Target, a phage replisome organizer N-terminal domain-containing protein from Lactococcus (possibly a single domain of it): MVEISWIKLSVNIFDDEKMKLIDEMPENDAIFRIWVYLLSLAGKTNDSGLVYLSNHIPYTDEMISALCNRPVSTVRLALKTFRDFGLIEIYDNNMIGISNWEKHQNIDGMV

Starting binder, a 113-residue nanobody: EVQLVESGGGVVQPGGSLRLSCVASRINLSSRLMAWYRQTPGNQRDWLATISTTGITLYADSVKGRFTVSRDNAKNTVYLQMNSLRPEDTALYYCRDLSNGYWGQGTLVTVSS

Structure prediction before any mutation:
């Protein structure tokens, strides 16, 4: 098991157009917090941006609600927003994947 | 009561164009994050485009380059300009106030010979 202690965030994250759209959403602070939590989970999984428990069990919205201490309705709003805006994919087995994970984690080194 | 009313739907041939309008009452769209969706029978509503209060736009890949969302705050109206229409664009089109979750009633677009 390879342990990862860090993920990369662009210093321009708050200038990103998708993040600016999220800033206009209801509960925008909570949505952004859930985004960072998903990025952290994807980093811990360290499997091409996939987010799952041990044994490849997908996270449910109820699990994310409990982990983030946010109402499940807030988590559902966040996940729908992320999927609509192309920040995540949700596969048929409910597995969550961070879109363009390799790009997000490699861009800082290329500029 | 808040109402969003879409119009401009109709029947058009492939390759044609339509401009949809969404007029709001009882809310001021200048302060609202607005979006367009569409729905085909038996499917969920698919997000198409979003426009921010400051004019930032985002498009689904399926319509990028063919559809343009815009707003005219003086008329309290959001538009969807649809170009190069295809049969698969046939759907019921809705506008939505994402800031509050309100939906319009929908306007039907049919693309067929």
């Amino acid at each position: 098991m390879v342990e990862i202690s860090w993920i990369k965030l662009s210093v321009n994250i708050f200038d990103d157009e998708k993040m600016k759209l999220i800033d206009e959403m209801p509960e925008n602070d909570a949505i952004f917090r859930i985004w960072v939590y998903l990025l952290s989970l994807a980093g811990k999984t360290n499997d091409s941006g996939l987010v799952y428990l041990s044994n490849h069990i997908p996270y449910t919205d109820e699990m994310i609600s409990a982990l983030c201490n946010r109402p499940v309705s807030t988590v559902r709003l966040a996940l729908k927003t992320f999927r609509d805006f192309g920040l995540i994919e949700i596969y048929d087995n409910n597995m969550i994947g961070i879109s363009n994970w390799e790009k997000h984690q490699n861009i800082d080194g290329m500029v | 009561e808040v109402q969003l009313v879409e119009s401009g739907g109709g029947v058009v041939q492939p390759g044609g164009s339509l401009r949809l309008s969404c007029v709001a009452s009882r809310i001021n769209l200048s302060s609202r994050l607005m979006a367009w969706y569409r729905q085909t029978p038996g499917n969920q509503r698919d997000w198409l485009a979003t426009i921010s209060t400051t004019g930032i736009t985002l498009y689904a890949d399926s319509v990028k380059g063919r559809f343009t969302v815009s707003r005219d705050n003086a008329k309290n109206t959001v538009y969807l300009q649809m170009n190069s229409l295809r049969p698969e664009d046939t759907a019921l089109y809705y506008c939505r106030d994402l800031s509050n979750g309100y939906w319009g009633q929908g306007t039907l677009v049919t693309v067929s010979s």

The site comprised the target's helical residues E17, K18, K20, L21, E24, L77, K80, T81, R83, D84 and F85, with loop residues M25 and P26. Numbering is sequential along each chain and follows no antibody scheme. All structures and binding effects here are model predictions, and experiments might show otherwise.

The starting design, which was the first template, bound mainly through CDR2 in the model. Binder T50, I56 and L58 surrounded target L21, and T53 hydrogen-bonded to target E24. CDR1 residue L33 also rested on target E24, while framework residue W47 covered target D84 and F85.

## Trial 1

S52E in CDR2 and S99G in CDR3 were predicted to make the nanobody bind far worse. Both serines had only grazed the target, near its E24, and the variant could not be docked reliably. A new carboxylate might repel that glutamate, although the two substitutions were not separated.

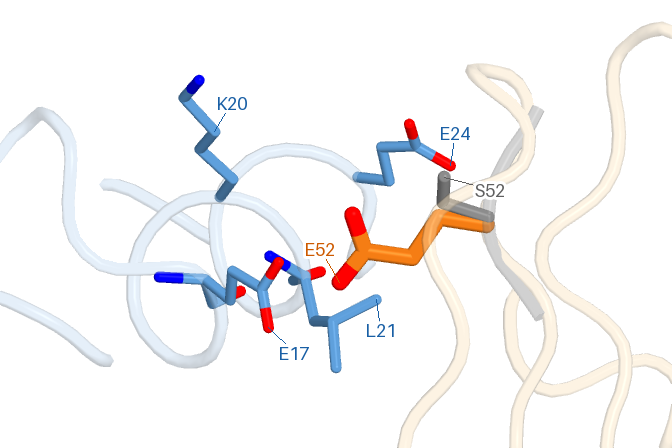
S52E overlaid on the template's pose near target L21 and E24, with the old side chain gray, the new one orange and target residues blue. Dashes in these pictures mark polar contacts in a single prediction; only those that persist from model to model count as bonds in the text.

## Trial 2

L33H, T50I, S52N and T54N lost to the template by a wide margin in predicted binding. Binder L33 had lain against target E24 and T50 against target L21, with the other two positions making only glancing contact. No dependable complex emerged, and the cause could not be narrowed to one substitution.

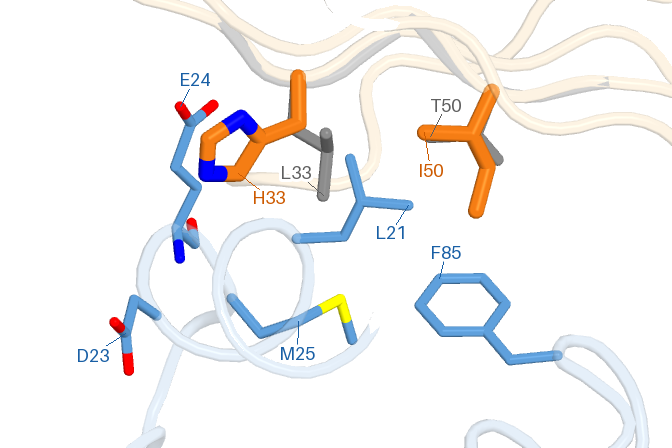
L33H and T50I overlaid on the template's pose near target L21, E24, M25 and F85.

## Trial 3

S52G and T54S, both in CDR2, rendered the binder more potent in the prediction, and the variant became the template. Both positions still only brushed the target, but binder T50 gained packing against target F85. Smaller side chains may have let the loop settle closer.

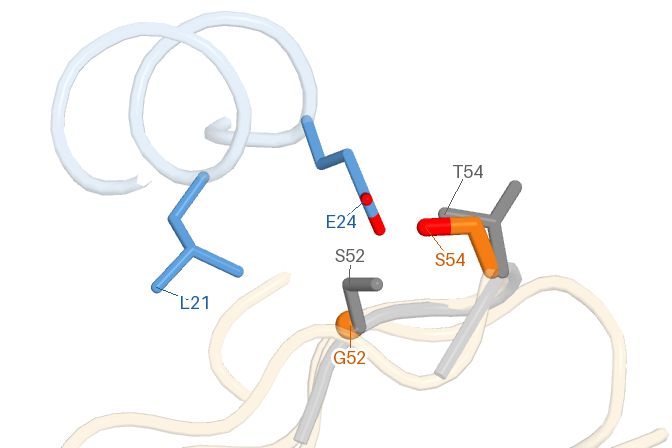
S52G and T54S beside target L21 and E24.

## Trial 4

With G52P and I56R, the complex was expected to form far less readily. Binder I56 had packed against target E17, K20 and L21, and the variant's placement was uncertain. Proline could have strained the loop near target E24, or arginine could have suited the nonpolar L21 and positive K20 poorly.

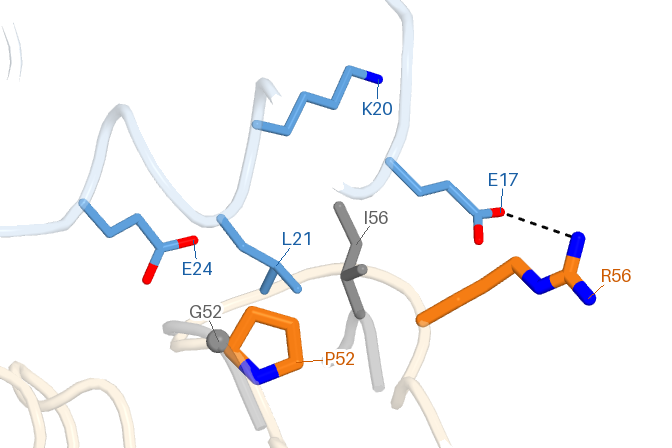
G52P and I56R with target E17, K20, L21 and E24.

## Trial 5

With L58F and S99T, the design ranked far below the template as a predicted binder. L58 in CDR2 had fitted among target K18, L21 and F85, whereas S99 had little contact. No reliable binding mode was found. The larger ring was a plausible cause, but this pair alone could not establish that.

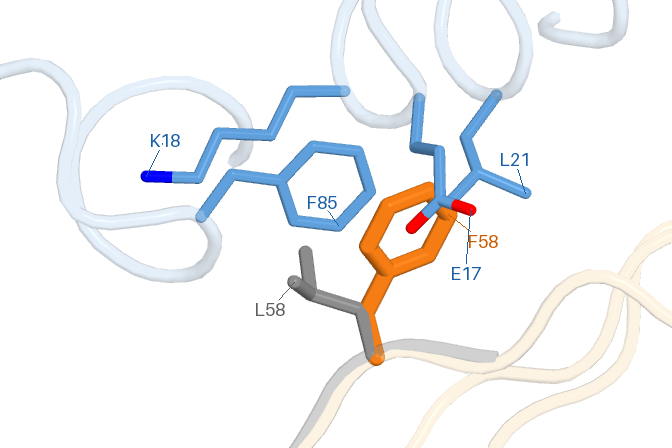
L58F overlaid on the template's pose among target E17, K18, L21 and F85.

## Trial 6

L33R and L98A made modelled binding far worse. Binder L33 had packed against target E24 and M25, while L98 in CDR3 had just reached target P26. The variant found no convincing orientation, so any attraction between arginine and target E24 apparently failed to offset the removal of two leucines.

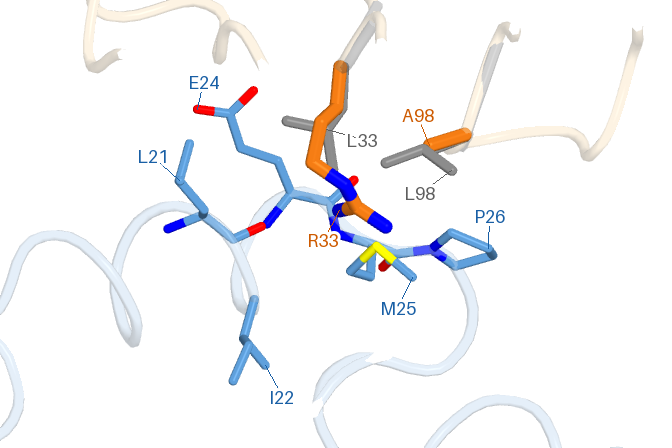
L33R and L98A overlaid on the template's pose near target E24, M25 and P26.

## Trial 7

L58F alone, compared with the template, left the template a large predicted advantage. Once again the complex could not be modelled with confidence, so this substitution was sufficient to account for trial 5. The space among target K18, L21 and F85 probably accommodates a branched aliphatic side chain better than a rigid ring.

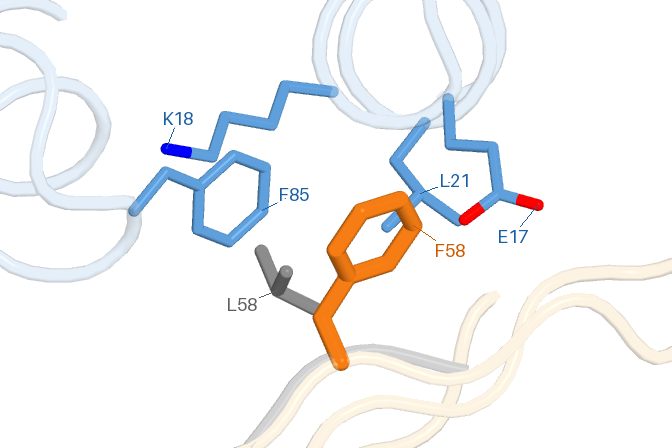
L58F overlaid on the template's pose beside target K18, L21 and F85.

## Trial 8

L98Y rendered the binder more potent by prediction and was carried forward. Where leucine had scarcely met target P26, tyrosine packed against target M25, T81 and F85 and hydrogen-bonded to target K80 and D84. The ring appeared to fill a largely nonpolar patch that had been underused.

Binder Y37 and S54 also gained hydrogen bonds, to target K80 and E24 respectively. These gains came despite binder T53 losing its packing on target E24 and binder R96 approaching the like charge of target K80.

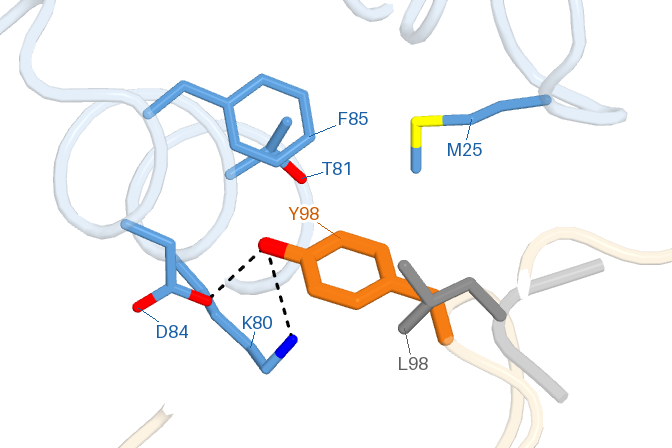
L98Y among target M25, K80, T81, D84 and F85.

## Trial 9

With L29V, T53I, I56L and Y98F, the complex was predicted to form more readily, and all four entered the template. Binder F98 gave up the hydroxyl's hydrogen bonds but packed against target M25, T81, D84 and F85. I53 retained only the backbone hydrogen bond to target E24, L56 kept the contacts of I56, and position 29 stayed clear of the target.

Binder S54 added a backbone hydrogen bond to target E24 and Y37 packed on target D84, while T50 lost contact with target F85. No single substitution could be credited.

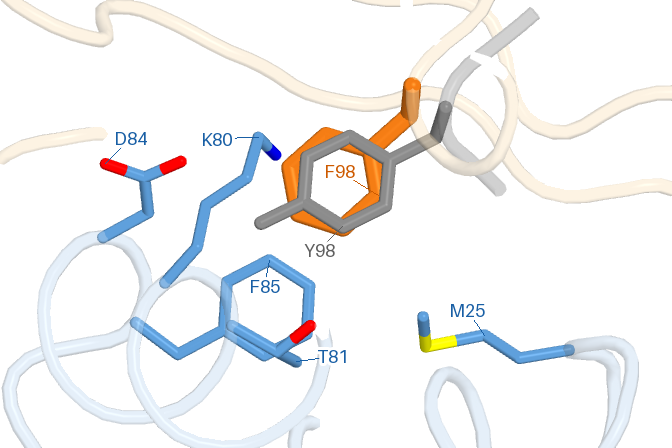
Y98F among target M25, K80, T81, D84 and F85.

## Trial 10

L33F and I53V placed the design far below the template in computed binding. Binder F33 contacted target L21, E24 and M25 just as L33 had, and V53 kept the backbone hydrogen bond to target E24. Only the packing of binder S99 on target P26 disappeared, so the contacts did not explain a decline this large.

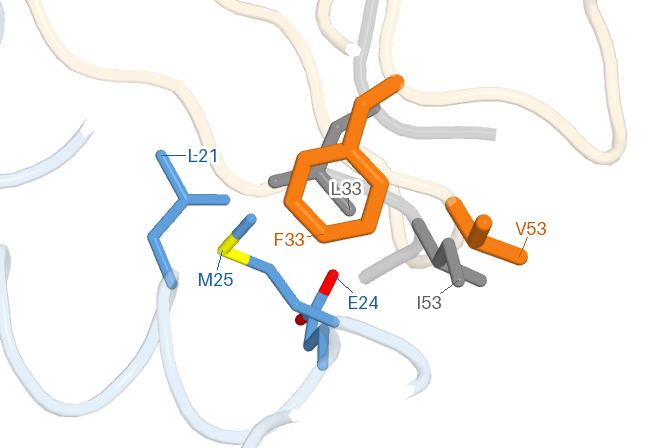
L33F and I53V beside target L21, E24 and M25.

## Trial 11

L33V and F98P were predicted to make binding far worse. Valine hardly reached target L21, E24 and M25, and proline lost the ring's packing. Binder W47 came away from target D84 and F85, and L58 also left F85. A new salt bridge between binder R96 and target D84 evidently did not compensate for the lost nonpolar contact.

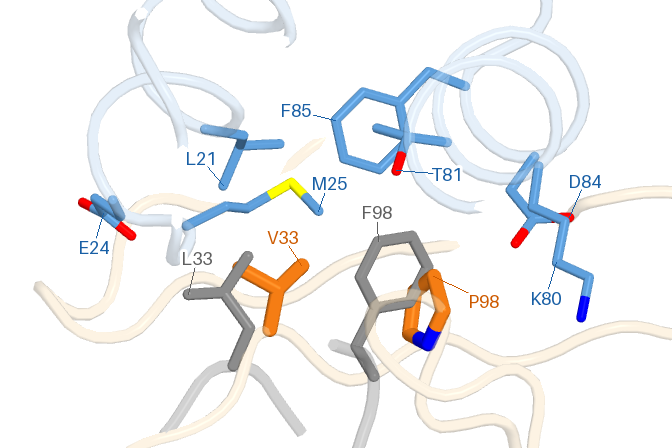
L33V and F98P with target L21, E24, M25, T81, D84 and F85.

## Trial 12

R96E in CDR3 roughly tied with the template in predicted binding and was not adopted. It replaced a close like-charge pairing with a salt bridge to target K80. Binder F98 also gained packing on that lysine, and T50 on target F85. The improved charge match brought no clear benefit, perhaps because water competes for such surface ion pairs.

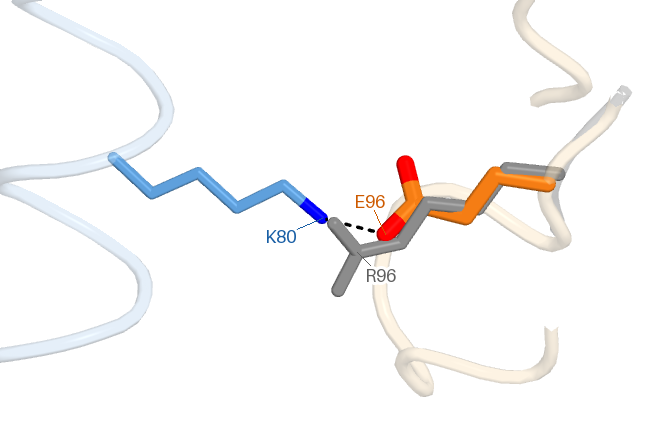
R96E beside target K80.

## Trial 13

L33Y, S54G, L56F and F98V rendered the binder far less potent in the model. The variant had no trustworthy placement on the target. It enlarged both leucines that had packed on target L21, removed the serine hydroxyl near target E24 and shrank the side chain at target F85, and any of these could have contributed.

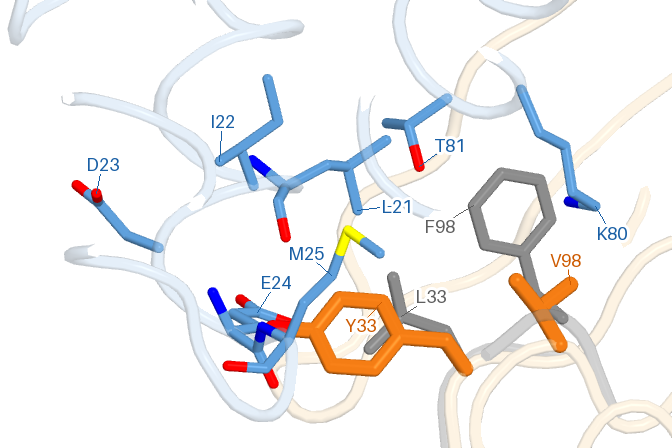
L33Y and F98V overlaid on the template's pose near target L21, E24, M25 and T81.

## Trial 14

With T57Y and F98L, the complex was expected to form far less readily. Neither new residue held steady contact, although binder Y37 gained packing on target K80. T57 in CDR2 had only skimmed target E17, so losing the ring against target M25, T81, D84 and F85 was the likelier cause, consistent with trial 8.

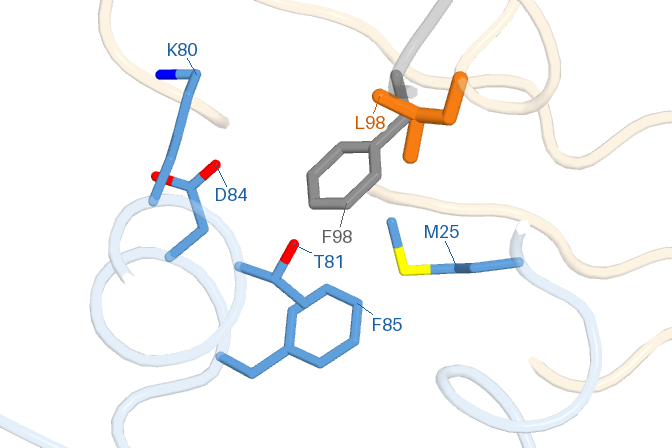
F98L with target M25, K80, T81, D84 and F85.

## Trial 15

F98A alone put the design far below the template as a predicted binder. Once the ring that had lain on target M25, T81, D84 and F85 was cut to a methyl group, no reliable complex was obtained. This isolated change indicated that the template depended heavily on filling that patch.

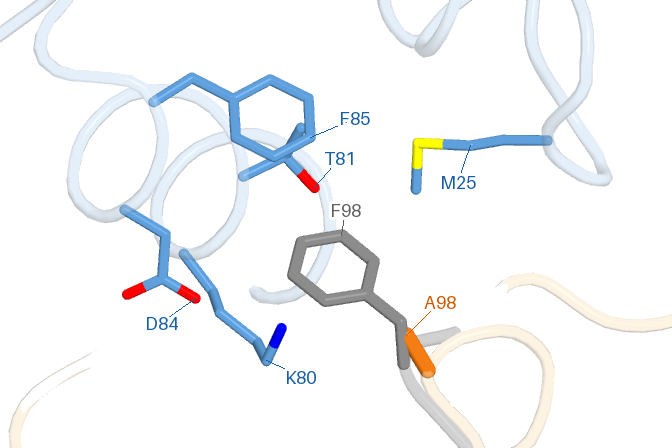
F98A overlaid on the template's pose near target M25, T81, D84 and F85.

## Trial 16

T57I and F98Y left predicted binding about the same, and the template was retained. Binder I57 lost the faint contact with target E17. Y98 preserved the phenylalanine's packing and added a hydrogen bond to target D84, suggesting that the ring mattered more than its hydroxyl.

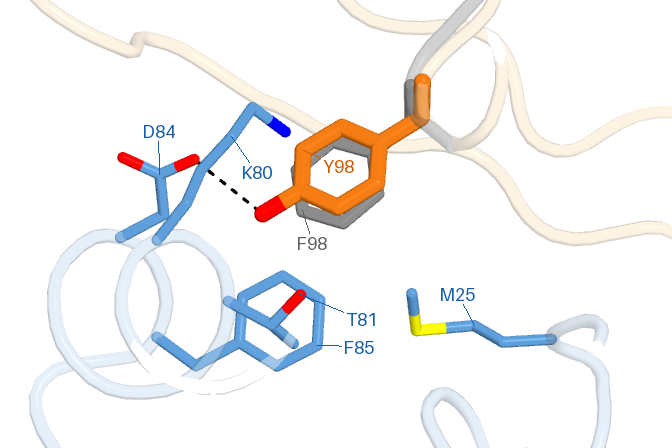
F98Y among target M25, K80, T81, D84 and F85.

## Trial 17

L33K, S54K, T57I and F98Y gave the template a large advantage in computed binding. The variant could not be positioned with any certainty. Because the last two substitutions had been tolerated together, one or both lysines were probably responsible. Although opposite in charge to target E24, they replaced a leucine that packed on it and a serine that hydrogen-bonded to it.

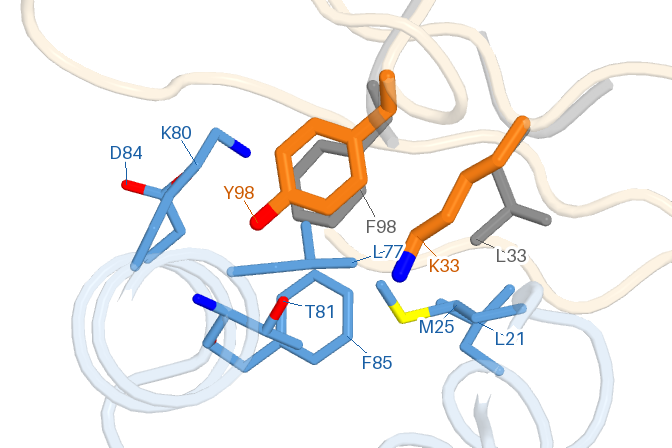
L33K and F98Y overlaid on the template's pose near target L21, M25, D84 and F85.

## Trial 18

L33H, I53T, L56G and L58K were predicted to render the binder far less potent. No well-defined complex resulted. Threonine had already occupied position 53 in earlier templates, so the more probable cause was the simultaneous loss of three binder leucines that had packed around target L21.

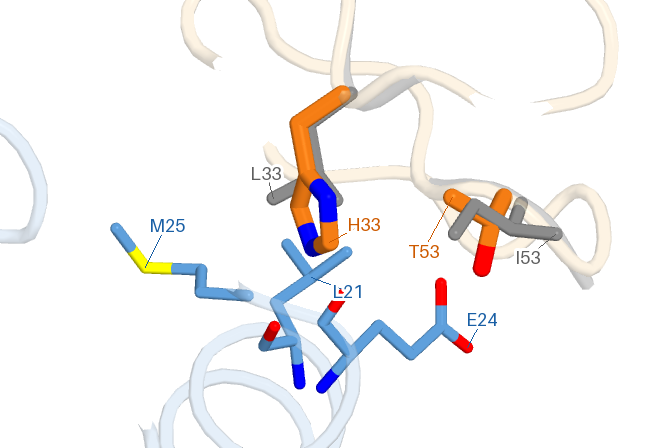
L33H and I53T overlaid on the template's pose near target L21, E24 and M25.

## Trial 19

With R32H, I53T, F98Y and S99V, the complex was predicted to form about as readily, and the template stood. Position 32 in CDR1 remained off the interface. Binder T53 added a hydrogen bond to target E24, Y98 bonded to target K80 and D84, and V99 extended its packing from target P26 to M25. Binder Y37 lost its packing on target D84, and the added contacts brought no evident net gain.

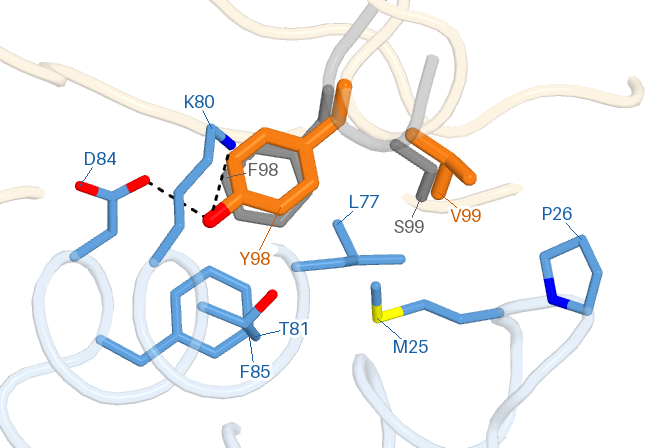
F98Y and S99V with target M25, P26, K80, D84 and F85.

## Final design and site preferences

The best design was that of trial 9, which carried L29V, S52G, T53I, T54S, I56L and L98F relative to the start. Its predicted binding was far better than the starting design's, and its interface was modelled with confidence.

Final sequence: EVQLVESGGGVVQPGGSLRLSCVASRINVSSRLMAWYRQTPGNQRDWLATIGISGLTLYADSVKGRFTVSRDNAKNTVYLQMNSLRPEDTALYYCRDFSNGYWGQGTLVTVSS

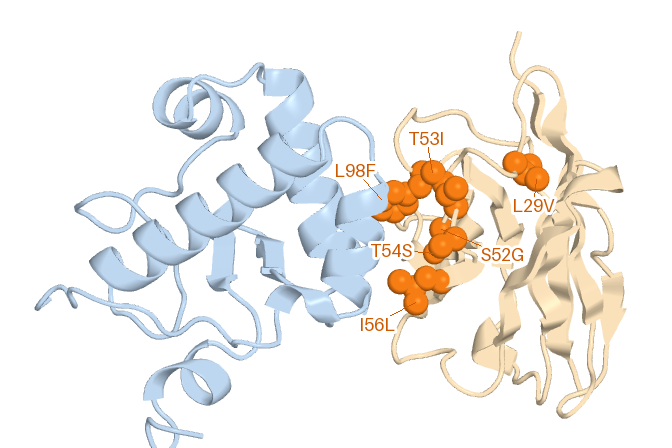
The final complex, with the target pale blue, the binder pale orange and side chains that differ from the start shown as orange spheres.

The predictions favored an aromatic ring at binder position 98, against target M25, T81, D84 and F85, with phenylalanine and tyrosine both serving. Around target L21 they favored medium-sized aliphatic side chains: leucine at 33 and 58, and leucine or isoleucine at 56, alongside T50. Framework residues W47 and Y37, which were never varied, covered target D84 and F85 and hydrogen-bonded to target K80 and D84, respectively.

Near target E24, the favored CDR2 loop had small residues at 52 and 54, with backbone hydrogen bonds from 53 and 54 and a further bond from the S54 side chain. Position 53 accepted threonine or isoleucine.

The predictions argued most directly against phenylalanine at 58 and against a small or aliphatic residue at 98. Every variant that replaced L33, or put a charge at 52, 54, 56 or 58, also fared far worse, though always with other substitutions present. Additional salt bridges and hydrogen bonds offered no clear gain on their own, and the predictions instead favored well-fitted nonpolar packing over target L21, M25 and F85.